# Tuning a minibinder against HicB, one side chain at a time

The surface this binder covers has two main parts: a group of strands presenting a tryptophan, with arginines in the neighbouring loops, and a helix that mixes acidic and hydrophobic side chains. It belongs to a protein of the HicB family toxin-antitoxin system from Mycobacteriaceae. The binder, 64 residues long, lays two helices across it.

Target sequence: MYEFKIEIKREGRWWMVYIPEIDGVTQARRLAEAPTMARDYIALDRGIPVSEITVEIASIRMEEPAFRELLDTARQIKHTRAQAAELERESTQQARDFAHWLVTYGVPVRDIAVLLGISPQRVSQLANS

Starting binder sequence: SEREEREARRYLLRTLRQIRRNYREIIEESGGLDAERHEEMYLGFVRDARARYEARLAAIRAAS

Here is the predicted structure of the unmutated complex.
């Protein structure tokens, strides 16, 4: 297996796909195409089977210098979304525990809904989960 | 070898088709905005693909 690094840069409405190790350049319209285009180019240039080539995207840059590194920004956004999903699951568990607890004391579902700021239907779902 | 030359030709034809498709879609989506720049880039990609194919073909034949 041969591994190559590629560097991707937005120029106009194209993604330029640079392959520094072979001083090559190709293109893609969509980012998902870039690894395939690079592997095909490398296979031609080196005379090796495409199946023996893997590529790693080392960078994705905008033409505008102020947006130099897209990969780091995208990673941070994905991390933040994962944290939000975890908090959502935790909040649901807390609401479930709260509803279970109050039902044992005879608190009506409608009143639990007022306390939590959600629908009585949602409280009933939580109390029965 | 004959196989290597066929593979190089397949690469060229597939790549030119992809370049042309991508160019067409860009022109359609942009409504022709910045058309001169995009045409220059398209022609550059075509020239590069052909040059790499010719270089590969020469290397195959030199090794035969």
């Amino acid at each position: 297996m041969y591994e190559f690094k590629i560097e991707i840069k937005r120029e106009g409405r194209w993604w330029m796909v640079y392959i520094p190790e072979i001083d090559g350049v190709t293109q893609a319209r969509r980012l998902a195409e870039a690894p395939t285009m690079a592997r095909d180019y490398i296979a031609l240039d080196r005379g090796i089977p495409v199946s023996e080539i893997t590529v790693e995207i080392a960078s994705i840059r905008m033409e505008e210098p102020a947006f130099r590194e897209l990969l780091d920004t995208a990673r941070q956004i994905k991390h933040t979304r994962a944290q939000a999903a975890e908090l959502e699951r935790e909040s649901t568990q807390q609401a479930r525990d709260f509803a279970h607890w109050l039902v044992t004391y005879g608190v009506p579902v409608r009143d639990i809904a007022v306390l939590l700021g959600i629908s009585p239907q949602r409280v009933s779902q939580l109390a029965n989960s | 070898s004959e196989r290597e030359e066929r593979e190089a030709r397949r690469y060229l034809l597939r790549t030119l088709r992809q370049i042309r498709r991508n160019y067409r879609e860009i022109i359609e989506e942009s409504g022709g905005l910045d058309a001169e720049r995009h045409e220059e880039m398209y022609l550059g990609f075509v020239r590069d693909a052909r040059a790499r194919y010719e270089a590969r073909l020469a290397a195959i034949r030199a090794a035969s």

All structures and binding effects here are computed rather than measured, and may be mistaken. Each variant is made from the best design so far, the incumbent, and judged against it.

## 1. R56F

Does R56F help or harm binding? It harms it, according to the prediction.

In the starting design, R56 on the binder's second helix rests against the target's L44. Phenylalanine looks like a natural partner for leucine, and it keeps that contact, so the contacts alone don't explain the loss. Arginine's charge may matter near this acidic stretch of the target. R56 stays.

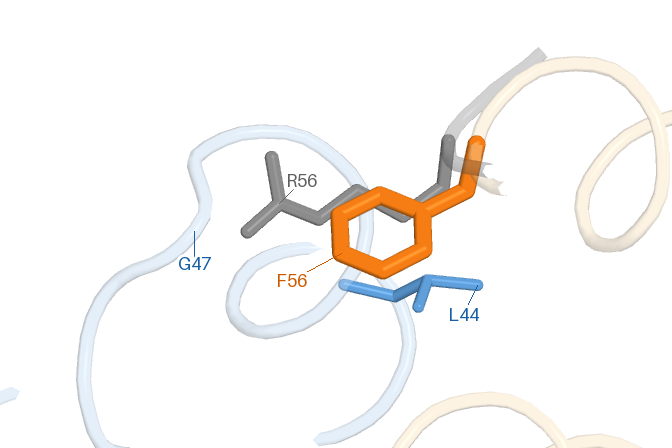
R56F beside target L44 and G47, with the old side chain in gray, the new one in orange and target residues in blue. These views use one predicted model apiece and draw its polar contacts as dashes; the discussion ignores those that don't recur across predictions.

## 2. E25M

Does E25M raise, lower or preserve binding? It lowers predicted binding sharply.

E25, on the binder's first helix, lies against the target's loop residue R29 and forms a salt bridge with it. Methionine offers comparable reach but no charge, which makes the missing bridge a likely cause. The variant cannot be placed reliably on the target, so its contacts are unknown, and it is dropped.

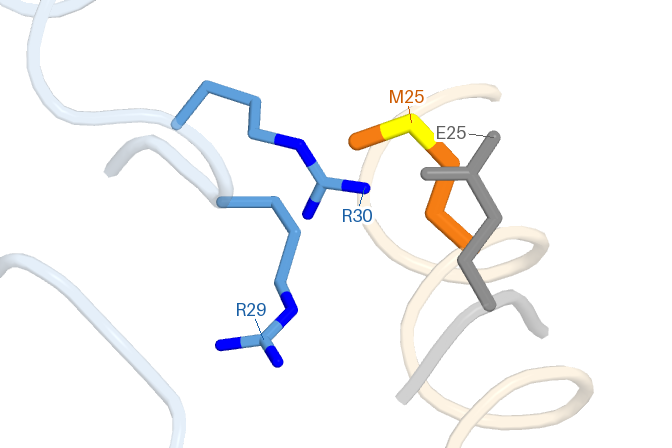
The E25M replacement with target R29 and R30.

## 3. R56A

What does R56A mean for binding? Greatly reduced binding is predicted.

Alanine removes most of the binder side chain that meets target L44, and no dependable bound structure emerges. Since phenylalanine costs less here, some bulk seems useful, though neither replacement matches arginine. The starting design remains the incumbent.

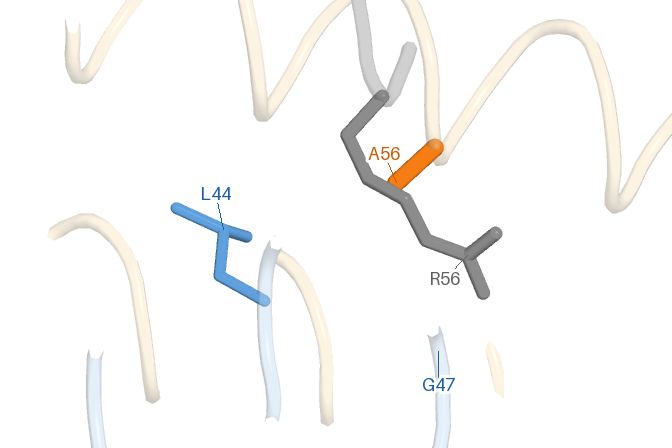
The R56A replacement with target L44 and G47.

## 4. E25D

Could E25D give the binder a tighter hold? No, the modelled hold stays similar.

Aspartate is one carbon shorter than glutamate, yet keeps both the close contact and the salt bridge with target R29. Elsewhere, binder R56 gains a hydrogen bond to the backbone of target L44. Set beside E25M, this suggests that charge matters more than exact length. With no clear gain, E25 is retained.

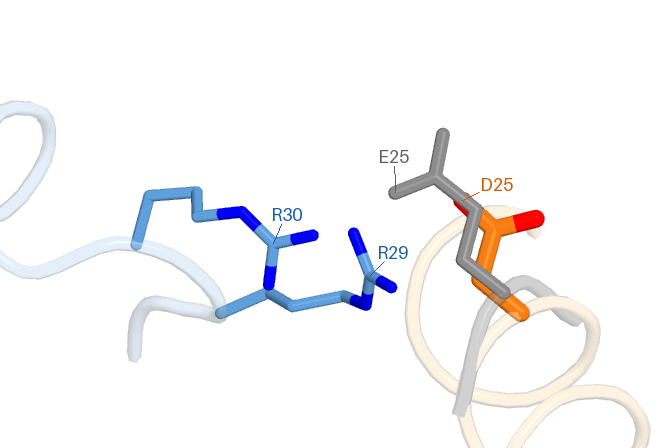
The E25D replacement with target R29 and R30.

## 5. E29Q

Will the target be bound less tightly after E29Q? Yes, much less tightly, the prediction says.

The binder's E29 sits one helical turn beyond E25 and also forms a salt bridge with the target's R29. Glutamine has nearly the same shape but is neutral, so the result points to charge. No trustworthy binding arrangement is found, and the incumbent stands.

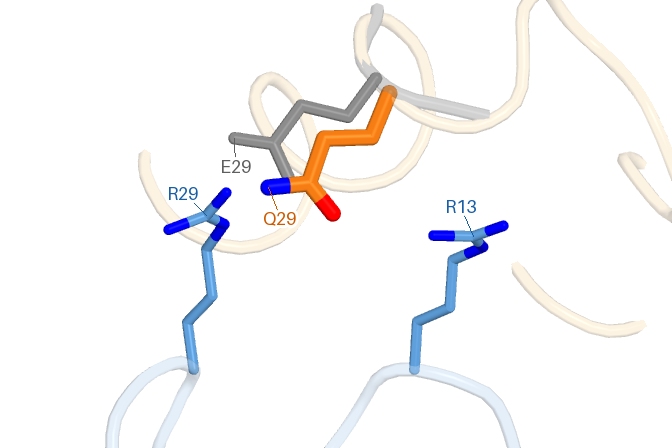
E29Q laid onto the earlier design's pose, with target R13 and R29.

## 6. H38Q

Is H38Q a help or a harm to binding? Neither, really, as computed.

H38, on the binder's second helix, leans on target R13 and hydrogen-bonds to its backbone. Glutamine, with similar reach and polar groups of its own, does both jobs and adds a hydrogen bond to target W14. The extra bond brings no clear advantage, so H38 stays.

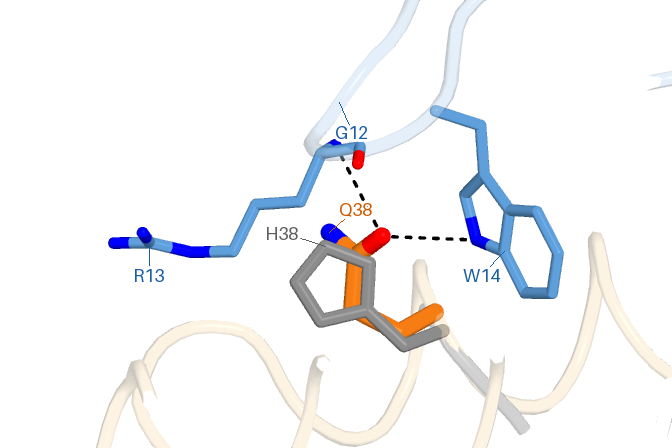
The H38Q replacement with target G12, R13 and W14.

## 7. E29D

Is binding raised, lowered or preserved by E29D? It is predicted to be preserved.

The shorter acid still forms the salt bridge to target R29. As at binder position 25, losing a carbon seems tolerable provided the negative charge remains. The starting design continues as the incumbent.

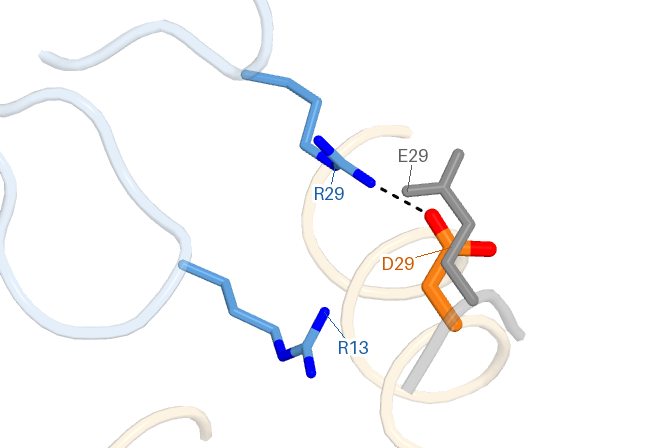
The E29D replacement with target R13 and R29.

## 8. Y11I

What is the consequence of Y11I for binding? Enhanced binding, in the model.

Y11, on the binder's first helix, lies against D40, Y41 and L44 of the target's helix. Isoleucine keeps D40 and L44, gives up Y41 and reaches target V50. A compact, branched hydrophobic group may fit this patch better than a large ring.

Contacts shift elsewhere too. Binder H38 now meets target G12 and hydrogen-bonds to W14, while binder R52 gains contact with target L44 and loses its hydrogen bond to the D23 backbone. The benefit may therefore not be wholly local. Y11I becomes the incumbent.

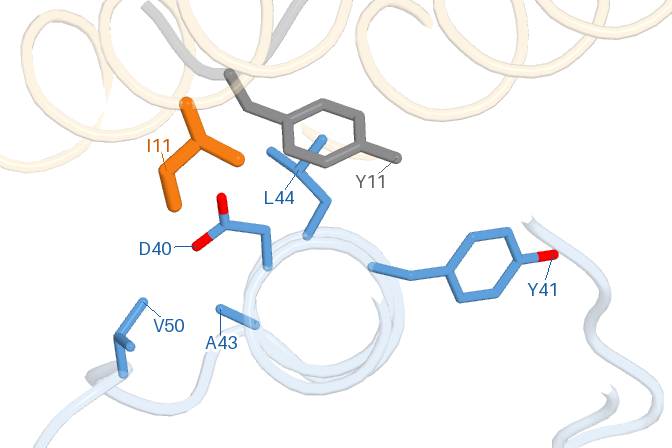
The Y11I replacement with target D40, Y41, A43, L44 and V50.

## 9. E29Q with I11 in place

Could E29Q tighten the new incumbent's hold? No, a far looser hold is predicted.

This time there is a structure to inspect. The binder's glutamine still reaches target R29, but a hydrogen bond takes the place of the salt bridge. Binder N22 loses its hydrogen bond to target Q27, and binder H38 loses its links to target G12 and W14. A new salt bridge from binder E25 to target R30 does not make up the difference. Charge at position 29 appears important in both backgrounds, and E29 is kept.

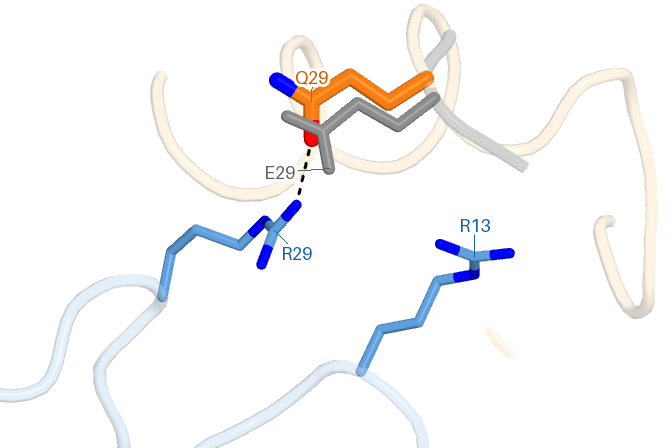
The E29Q replacement with target R13 and R29.

## 10. N22D

Will N22D leave the target less tightly bound? No, it is expected to be bound about equally tightly.

N22, on the binder's first helix, sits against target W14 and R29 and hydrogen-bonds to Q27 and E33. Aspartate keeps the packing but trades those bonds for a salt bridge with target R30, while bringing its negative charge close to that of E33.

Binder R21 and E25 gain salt bridges to target E33 and R30, respectively. Meanwhile, binder Y23, S30 and R37 lose their respective contacts with target W14, R13 and E63. The gains and losses plausibly cancel, and N22 stays.

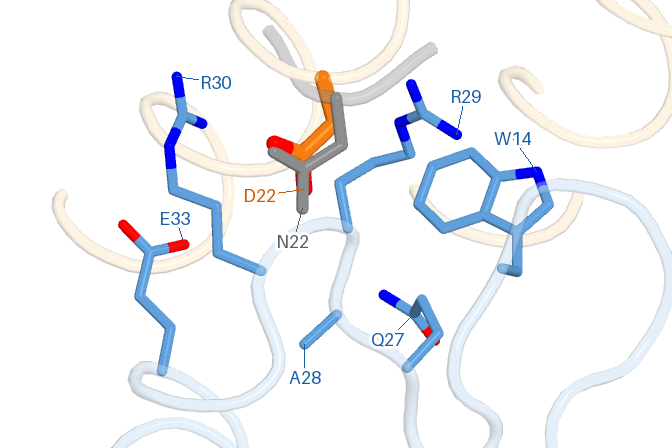
The N22D replacement with target W14, Q27, A28, R29, R30 and E33.

## 11. I26F

Does I26F help binding or harm it? It harms predicted binding badly.

I26, on the binder's first helix, nestles against target R13 and W14. Phenylalanine keeps only R13, and binder S30 loses its own contact with that arginine. New contacts from binder E25 to target R30, and from binder H38 to the target's R13 backbone and W14, do not compensate. The rigid ring probably cannot settle where isoleucine does, and the variant is set aside.

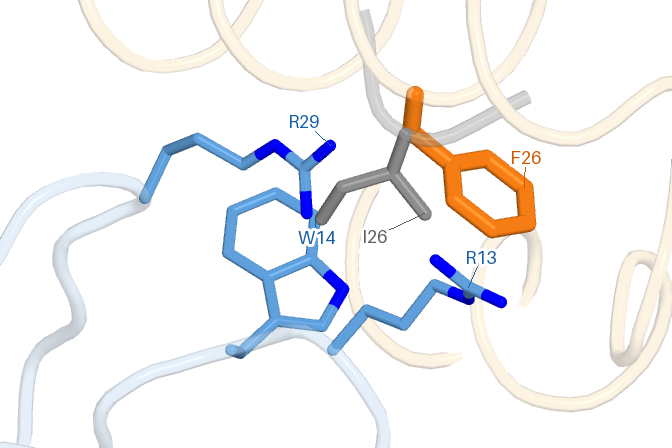
The I26F replacement with target R13, W14 and R29.

## 12. I11V

Will I11V raise, lower or preserve binding? The calculation says it lowers it.

Valine is isoleucine minus one carbon. At binder position 11 it still touches target D40 and L44 but no longer reaches V50. Binder R56 also loses a hydrogen bond to the target's L44 backbone, while binder E25 gains a salt bridge to target R30. With both tyrosine and valine behind isoleucine, the site seems to suit an intermediate size. I11 is carried forward.

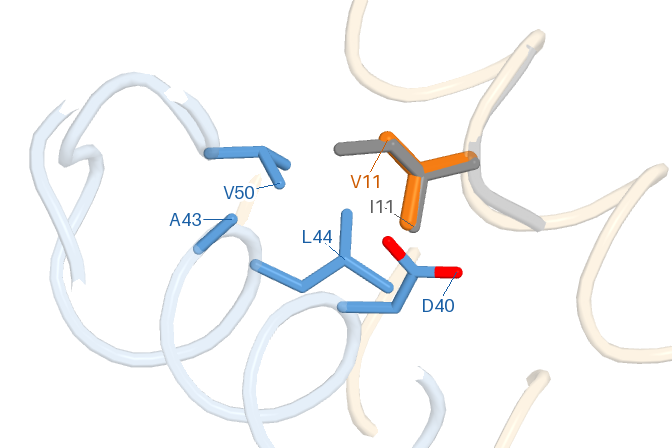
The I11V replacement with target D40, A43, L44 and V50.

## 13. R52E

How does binding respond to R52E? It is predicted to be greatly reduced.

R52, on the binder's second helix, stretches along target Y41, L44 and D45, with a hydrogen bond to Y41 and a salt bridge to D45. Glutamate would put a negative charge near D45, likely turning attraction into repulsion. That remains an inference, because the variant yields no reliable complex. R52 stays.

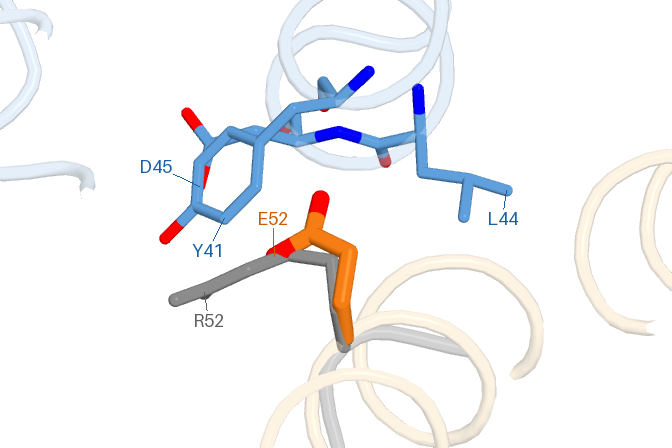
R52E laid onto the earlier design's pose, with target Y41, L44 and D45.

## 14. E29H

Could E29H give a tighter hold on the target? No, the computed hold is much looser.

Histidine can form hydrogen bonds but cannot supply the negative charge that binder E29 offers target R29. Where this variant would sit is uncertain. Of the replacements tried here, only aspartate keeps pace with glutamate, which again argues for an acid. The incumbent is unchanged.

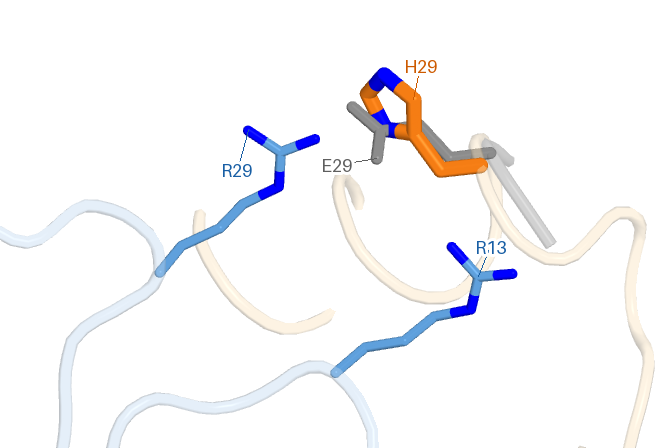
E29H laid onto the earlier design's pose, with target R13 and R29.

## 15. T15I

Will the target be held less tightly after T15I? No, more tightly, by prediction.

T15, one turn along from I11 on the binder's first helix, only grazes target M37 and D40. Isoleucine sits firmly against both and extends to Y41 and L44. Exchanging a small polar side chain for a larger hydrophobic one seems to fill an underused space.

Binder I11, I19 and F45 also gain contacts with target A43, M37 and T26, respectively. Hydrogen bonds are lost from binder R52 to target Y41 and from binder R56 to the target's L44 backbone, but the packing apparently outweighs them. Y11I/T15I becomes the incumbent.

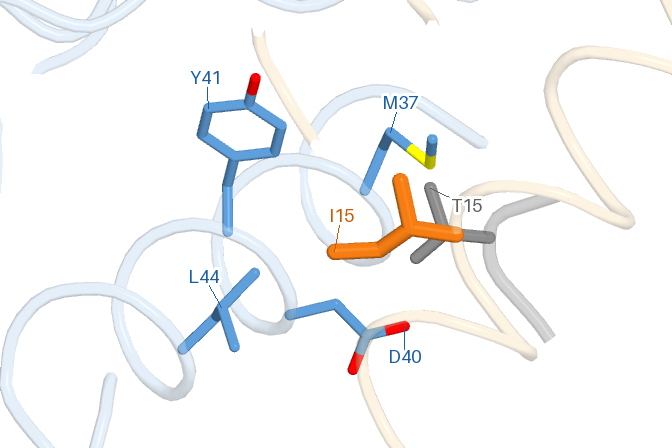
The T15I replacement with target M37, D40, Y41 and L44.

## 16. L33E

Does L33E help or harm binding? Neither, really: the prediction hardly moves.

L33 lies in the loop between the binder's helices and has no consistent contact with the target. Glutamate merely brushes target R13, without a salt bridge, and binder I19 loses contact with target M37. Simply placing an acid near an arginine seems insufficient, and L33 stays.

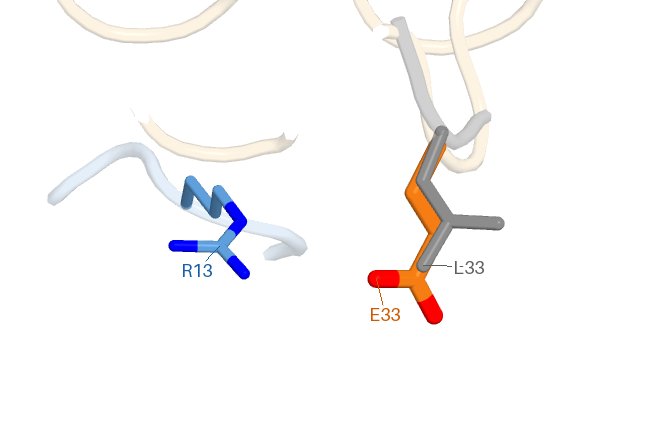
The L33E replacement with target R13.

## What this target wants from a binder

The best design is Y11I/T15I. It is predicted to bind far better than the start, and its interface is modelled with confidence.

Final binder sequence: SEREEREARRILLRILRQIRRNYREIIEESGGLDAERHEEMYLGFVRDARARYEARLAAIRAAS

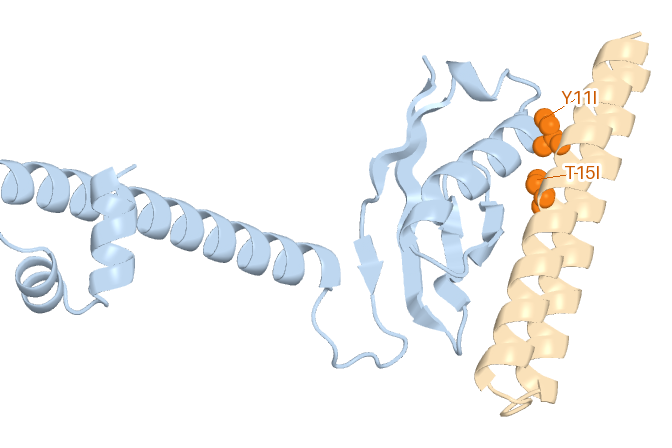
The whole final complex, with the target in pale blue, the binder in pale orange and the side chains changed by Y11I/T15I as orange spheres.

Against the target helix bearing M37, D40, Y41 and L44, the predictions favor isoleucine at binder positions 11 and 15. They also favor keeping the binder's arginines nearby: R52 to pair with target D45, and R56 to lie against target L44.

Around the target's R29, they favor acids at binder positions 25 and 29, with glutamate and aspartate doing about equally well. Beside target R13 and W14, isoleucine is preferred to phenylalanine at binder position 26, while position 38 accepts histidine or glutamine and position 22 accepts asparagine or aspartate. Binder Y23, M41 and F45 also cover target W14, though no variant tests them.

The changes to avoid, on these predictions, are removing the charge at binder position 25 or 29, reversing it at 52, putting phenylalanine at 26 or 56, and trimming position 11 to valine or 56 to alanine. What they favor overall is keeping those salt bridges while fitting branched hydrophobic side chains closely against the target's helix.